The target is a TerB family tellurite resistance protein from an Ignavibacteria bacterium. Its binding site is a largely helical surface bordered by loops, and the binder is a 125-residue nanobody.

Target sequence: MFTQDESNYLRGLIILAAVDRDITESERRFIMDIGKKLGFERRYCAESIEGVLNNEYLDQTIPVFSNPNTAEKFLQDCYRLAMVDNQLNFKEASWINVVAINNNILHVEFMEDS

Starting nanobody: QVQLVESGGGSVQAGGSLRLSCAASGNTSEIDIMGWFRQGPGKEREGVASILTDTNDTYYTDSVKGRFTISQDNAKNTIYLQMNSLKPEDTAMYFCAGVPRDRGLIIINDGNLYWGRGTQVTVSS

A model of the two together, with the target as the first chain:
Amino acid sequence: MFTQDESNYLRGLIILAAVDRDITESERRFIMDIGKKLGFERRYCAESIEGVLNNEYLDQTIPVFSNPNTAEKFLQDCYRLAMVDNQLNFKEASWINVVAINNNILHVEFMEDS
Amino acid sequence: QVQLVESGGGSVQAGGSLRLSCAASGNTSEIDIMGWFRQGPGKEREGVASILTDTNDTYYTDSVKGRFTISQDNAKNTIYLQMNSLKPEDTAMYFCAGVPRDRGLIIINDGNLYWGRGTQVTVSS
Repeated sequence: MFTQDESNYLRGLIILAAVDRDITESERRFIMDIGKKLGFERRYCAESIEGVLNNEYLDQTIPVFSNPNTAEKFLQDCYRLAMVDNQLNFKEASWINVVAINNNILHVEFMEDS
Repeated sequence: QVQLVESGGGSVQAGGSLRLSCAASGNTSEIDIMGWFRQGPGKEREGVASILTDTNDTYYTDSVKGRFTISQDNAKNTIYLQMNSLKPEDTAMYFCAGVPRDRGLIIINDGNLYWGRGTQVTVSS
């Protein structure tokens, strides 16, 4: 059974990748890798990605984590995902900033390698 | 700089509605994200809703989604929070916040947020 934080984590990464309504192969691989590390079945992660892409509305819920350390890790993975194609676009940056301020994280150093 | 002034707070019975306003003045073109936060008695401040001023995209925390609506009037440099189906748990000081326009992440750039003074919302049972 997965916690709310784990479910928010996976869903949050998918929403970030889908802000432009397109998920690249590199972004898909990143999400699938994180989903595996969280303990989700591969099929479930793939279905979750397609579920978000098939929805006309992106989920407007801000993921809020009960554990601040999880929120910081999430933001670091958001940054890595957003930079997978070597550029942080405006929509991605804005969404990451919204998540950060709503998790009370206003200063985090991003680690470029794992 | 930017000044943010909230209004519309007050007391209401559970199930009622209130509409908060936050008027921004000064160099308002420097703001690309605005939002509402709240702090209840003995609690840490928490997010409520956010809006991207350029795209009008809106976001909500779980506790208010479906009950609260954030909106903006760019001609007036004002954001609103329509609060419906109010519960005693919504009792808090509500703050308006503005995020300085930046091409990067505020958590990397050590950006200073703009904050209003807050407006009290009290929901009685």

All structures and binding effects are computed, not measured. Numbering is sequential along each chain and follows no antibody scheme. Mutations always refer to the binder, and each candidate is built on and compared with the baseline, the best design so far.

Initially, binder L105 in CDR3 occupies a hydrophobic patch formed by target Y79, L88, A93, I96 and F110. CDR1 and CDR2 meet the target helix at S94, V98 and N102, while binder residues 58–61 and K65 engage the target's 59–62 loop.

## Candidate 1

I33Y seems to diminish predicted affinity. In CDR1, isoleucine touches target S94 and V98, whereas tyrosine touches V98 and I101. Contacts also rearrange in CDR3 and the framework, suggesting that the larger ring disturbs the fit.

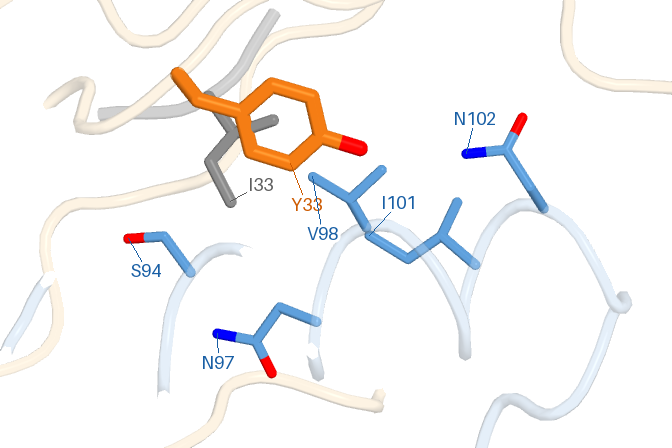
I33Y near target S94, V98 and I101, with the old side chain gray, the new one orange and target residues blue. The close-ups each come from a single predicted structure, whose polar contacts are dashed; the text follows the consensus of the predictions, so the two can differ.

## Candidate 2

In the S50V variant, the modelled interaction is greatly weakened. This CDR2 serine rests against target V98 and hydrogen-bonds to N102. Valine lacks the hydroxyl and adds a branch, either of which may matter, but no reliable complex emerges to inspect.

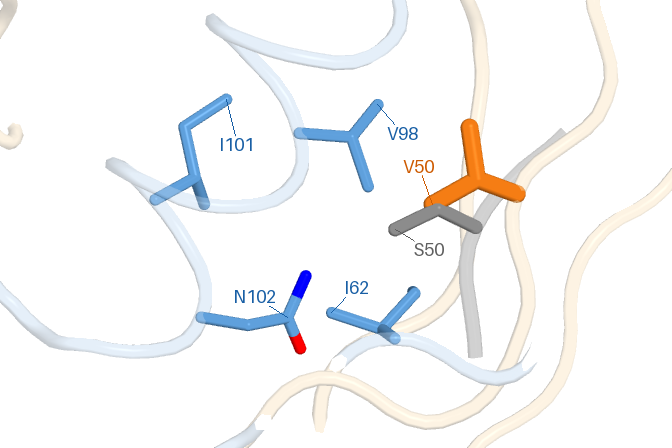
S50V laid onto the baseline pose, near target V98 and N102.

## Candidate 3

With S50P+Y59R, predicted binding goes down. Proline touches target I101 and N102 without serine's hydrogen bond. Arginine trades tyrosine's contacts with target Q60, I62 and W95 for N102. The binder shifts, and its T58 loses the hydrogen bonds to target Q60. Either mutation could be responsible.

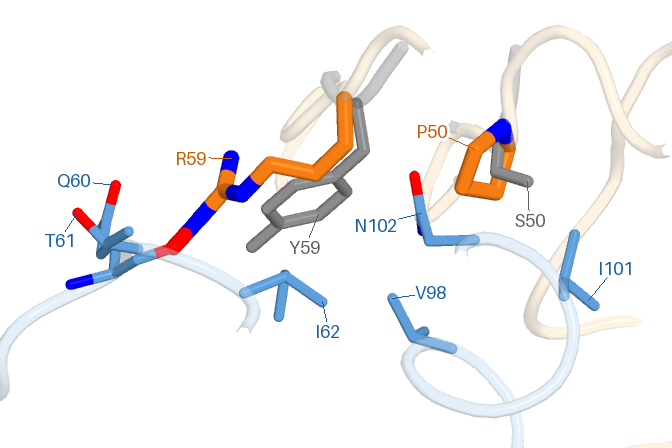
S50P+Y59R near target Q60, I62 and N102, with the old binder laid onto the new pose.

## Candidate 4

For I108M, the predicted effect on binding is unfavorable. Previously without a stable contact, this CDR3 position now pairs its backbone with target V108 and touches F110. However, CDR2 loses contacts with target V98, S94 and Q60, which may outweigh the gain.

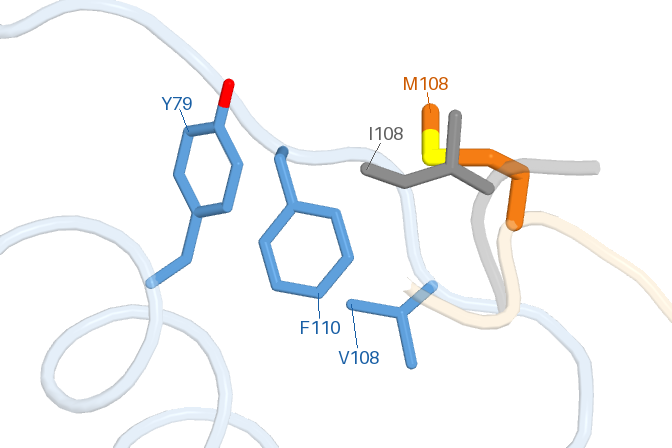
I108M near target Y79, V108 and F110.

## Candidate 5

L113N seems to diminish predicted affinity sharply. Binder L113 has no persistent target contact and the variant cannot be placed reliably, so contacts do not explain the result. A hydrophobic residue here may support the shape of CDR3.

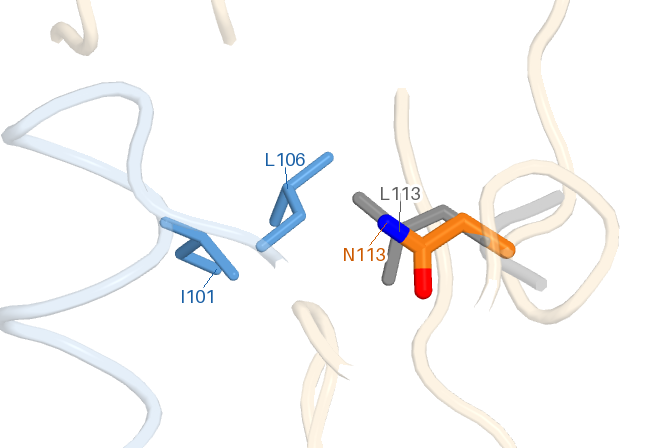
L113N laid onto the baseline pose, near target I101 and L106.

## Candidate 6

In the L105N+L113G variant, the computed interaction is much weaker, and the binding geometry is uncertain. Polar asparagine should suit the hydrophobic patch less well than binder L105 does. Yet replacing L113 has already proved costly alone, so the blame cannot be assigned.

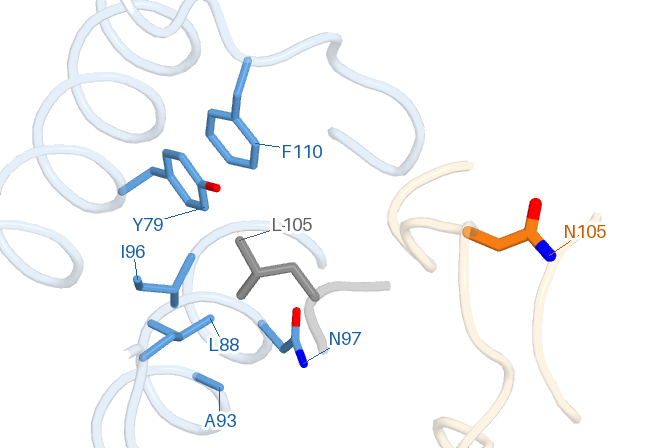
L105N laid onto the baseline pose, near target Y79, L88 and F110.

## Candidate 7

With D54E, predicted binding stays about the same. Both acidic side chains only graze target F90, so the extra methylene probably has little to act on.

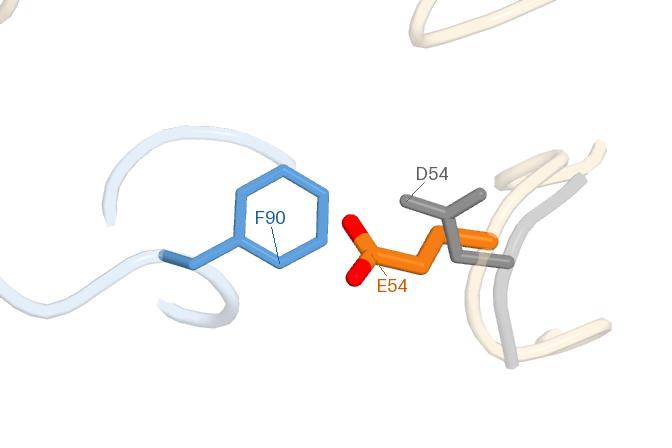
D54E beside target F90.

## Candidate 8

For S50G, the binding prediction is strongly unfavorable, with no dependable pose. Glycine removes the side chain that meets target V98 and N102. Since smaller and larger replacements both fare badly, serine's combination of size and hydroxyl appears important.

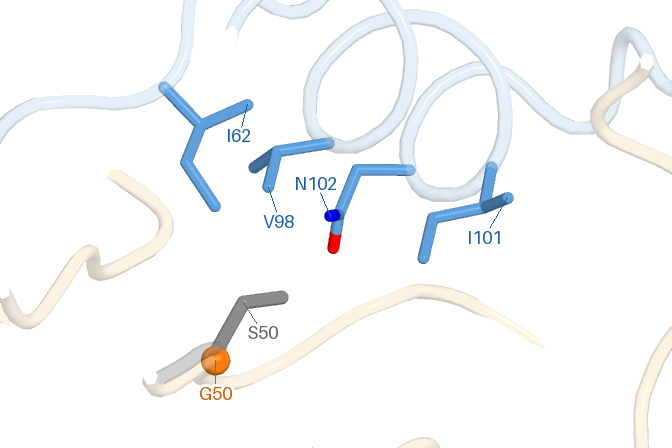
S50G laid onto the baseline pose, near target V98 and N102.

## Candidate 9

I107N+N109R seems to enhance predicted affinity, and the pair enters the baseline. Position 107 gives up packing against target L106 and V108, now only brushing the latter. Position 109, formerly unengaged, gains a backbone hydrogen bond with target L106, and binder V99 meets target I101. Because the new bond does not use arginine's charged group, a repositioned CDR3 is a plausible explanation, though neither mutation is tested alone.

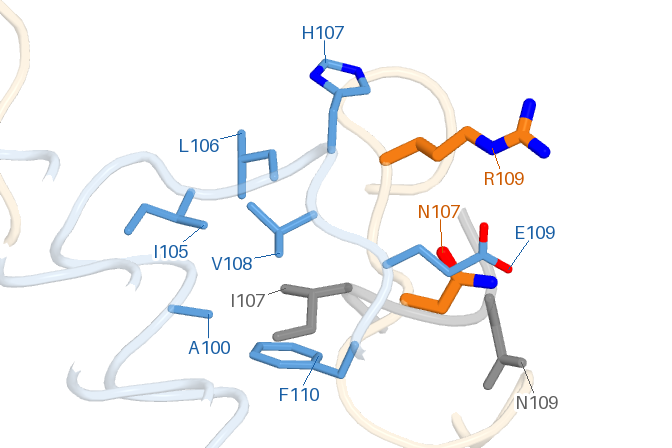
I107N+N109R near target L106, H107 and V108.

## Candidate 10

In the L52I variant, the modelled interaction is strengthened, and the mutation is carried forward. This CDR2 residue keeps target S94 and adds F90. Binder T55 also reaches F90, and binder I33 gains target N97. Branching closer to the backbone may fit this end of the helix better.

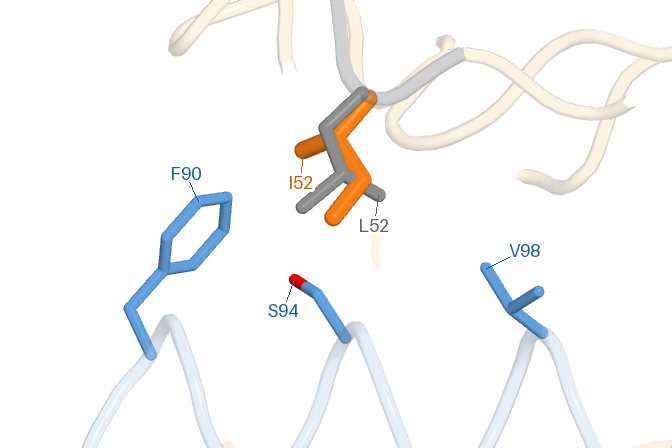
L52I near target F90, S94 and V98.

## Candidate 11

With S50T+Y59W+G104L+R109W, predicted binding drops steeply. Binder L104 reaches into the hydrophobic patch that glycine only skirted, but the pose shifts. T50 lacks the bond to target N102 despite its hydroxyl, W59 loses target Q60, I62, W95 and V98, and W109 loses the backbone bond to target L106. The new packing apparently cannot offset these combined losses.

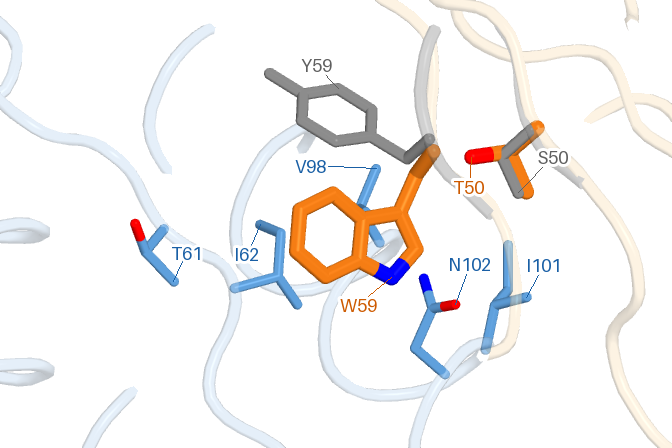
S50T+Y59W near target I62, V98 and N102, with the old binder laid onto the new pose.

## Candidate 12

For I108P, the computed effect on binding is strongly unfavorable. In the current baseline, I108 lies against target N97, I101 and L106, of which proline keeps only L106. Its ring also restricts the backbone, which may explain why binder I106 loses target I96.

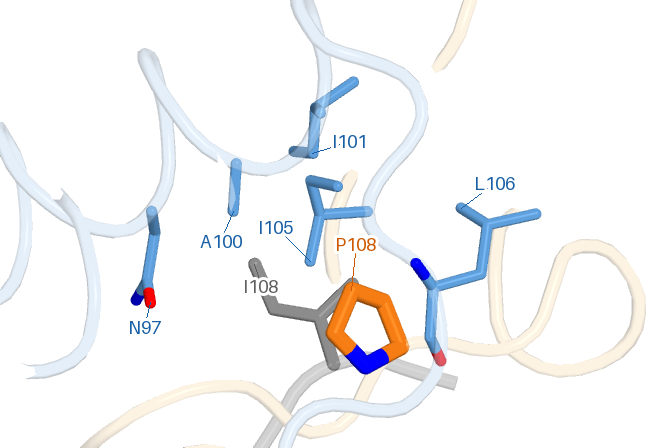
I108P near target N97, I101 and L106.

## Candidate 13

D32A+T55S+R101Q+I106L seems to leave predicted affinity intact, and the baseline stands. The shorter A32 and S55 lose target F90, while binder position 101 remains unengaged. In the baseline, binder I106 now occupies the hydrophobic patch, touching target L88, A93, I96 and F110. Leucine keeps the last two and adds N97, perhaps an adequate substitute.

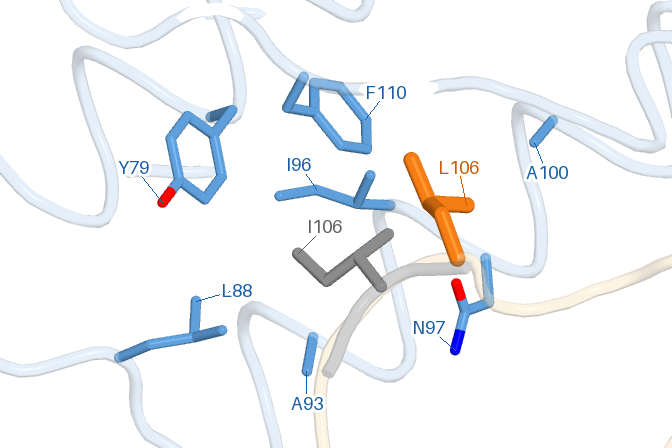
I106L near target I96, N97 and F110.

## Candidate 14

In the I33Y+Y59N+R109N+D110G variant, the predicted interaction is severely weakened, and no reliable complex forms in the model. The set repeats the unfavorable I33Y and removes the aromatic ring that meets target Q60, I62, W95 and V98. It also alters two CDR3 residues beside target L106, so several causes are possible.

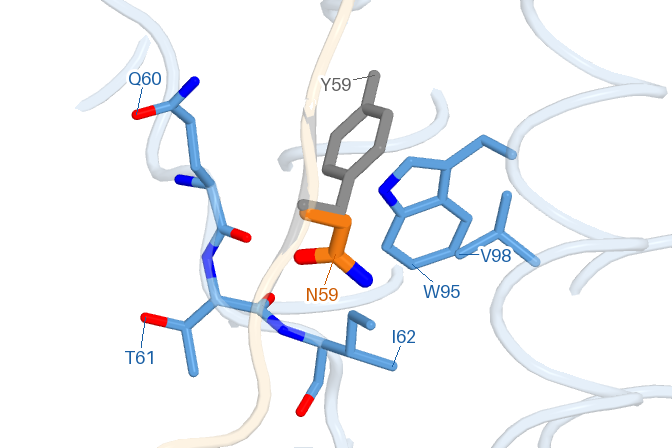
Y59N laid onto the baseline pose, near target Q60, I62 and W95.

## Candidate 15

With L105G+I106T+N107L+L113I, predicted binding goes up, and all four mutations join the baseline. Binder L105 has already left the hydrophobic patch, so glycine sacrifices no stable contact. L107, replacing a peripheral asparagine, takes over the patch from I106 and touches target Y79, L88, A93, I96 and F110.

Binder T106 keeps target A93, and both T106 and I108 gain backbone hydrogen bonds to target N97. Position 113 stays hydrophobic and moves from target L106 to I101, while binder G111 pairs backbones with target L106. The benefit probably reflects this joint rearrangement.

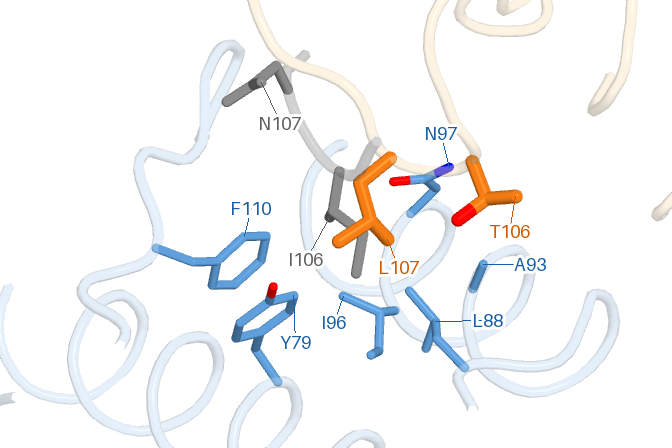
I106T+N107L near target Y79, L88, N97 and F110, with the old binder laid onto the new pose.

## Candidate 16

For T53V+N56D, the binding prediction is neutral, and the pair is not retained. Neither CDR2 position holds a target contact before or after, which may explain why the changes in polarity and charge are tolerated.

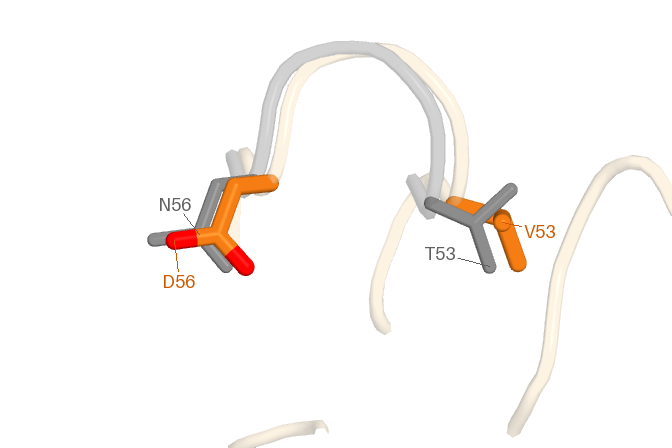
T53V+N56D, with no target residue close enough to be drawn.

## Candidate 17

T106L+I113F seems to diminish predicted affinity greatly. The new leucine takes the hydrophobic patch but loses threonine's backbone bond to target N97, and binder L107 loses target Y79 and L88. F113 keeps target I101 and adds target L106. The adjacent leucines may compete for one patch, although phenylalanine could also contribute.

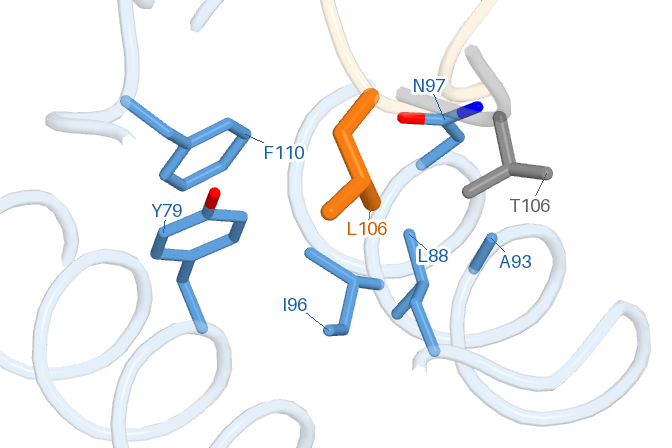
T106L near target Y79, L88 and N97, with the old binder laid onto the new pose.

## Candidate 18

In the V99D+T106I+L107H+I108H variant, the modelled interaction is far weaker and the binder docks differently. Position 107 leaves the hydrophobic patch, and positions 106 and 108 lose their bonds to target N97. Instead, binder I106 meets target E72 and I105, and binder D99 hydrogen-bonds to target H107. The more polar histidines probably replace the aliphatic residues poorly, but their effect is not isolated.

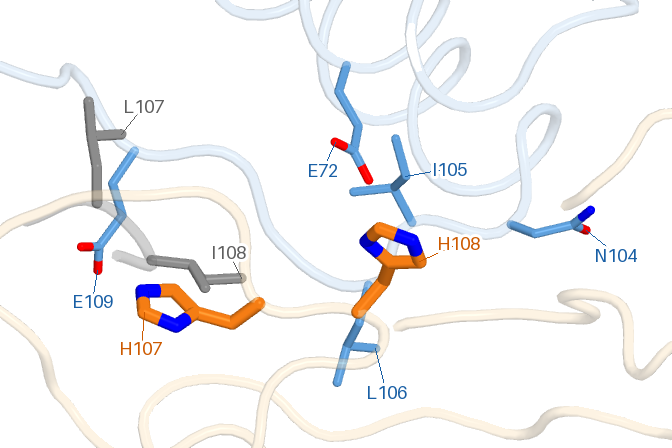
L107H+I108H near target E72, I105 and E109, with the old binder laid onto the new pose.

## Final design

Candidate 15 is the best overall, with far better predicted binding than the starting nanobody. Its net changes are L52I+L105G+I106T+I107L+N109R+L113I.

Final sequence: QVQLVESGGGSVQAGGSLRLSCAASGNTSEIDIMGWFRQGPGKEREGVASIITDTNDTYYTDSVKGRFTISQDNAKNTIYLQMNSLKPEDTAMYFCAGVPRDRGGTLIRDGNIYWGRGTQVTVSS

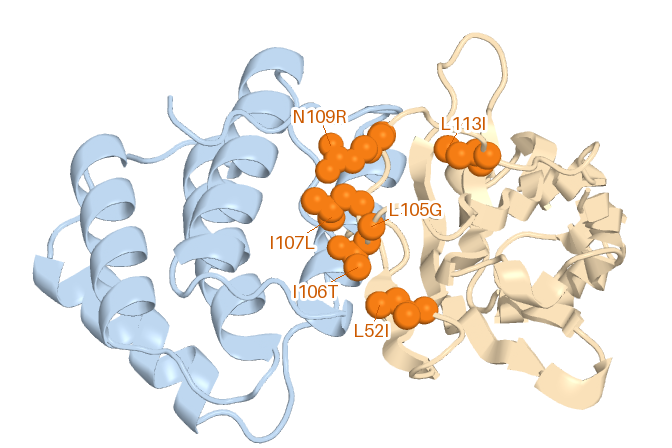
The final complex, with the target pale blue, the binder pale orange and side chains that differ from the start as orange spheres.

## What the target wants

The predictions favor one aliphatic CDR3 side chain in the patch formed by target Y79, L88, A93, I96 and F110. The best design supplies it with L107, flanked by T106 and I108, whose backbones bond to target N97. It also pairs its backbone with target L106 and keeps a hydrophobic residue at binder position 113.

Along the helix, they favor binder S50 for hydrogen bonding to target N102, and isoleucines at 33 and 52 for packing on the stretch from target F90 to V98. Binder Y59 bridges the helix and the target's 59–62 loop and appears worth keeping, although it is only replaced alongside other mutations. Binder positions 32, 53–56 and 101 tolerate the changes tried, without predicted gain.

The predictions argue against replacing binder S50, and against tyrosine at 33, proline or methionine at 108 and asparagine at 113. More tentatively, they disfavor a second large aliphatic residue at 106 beside L107, or a polar substitute for whichever residue fills the hydrophobic patch.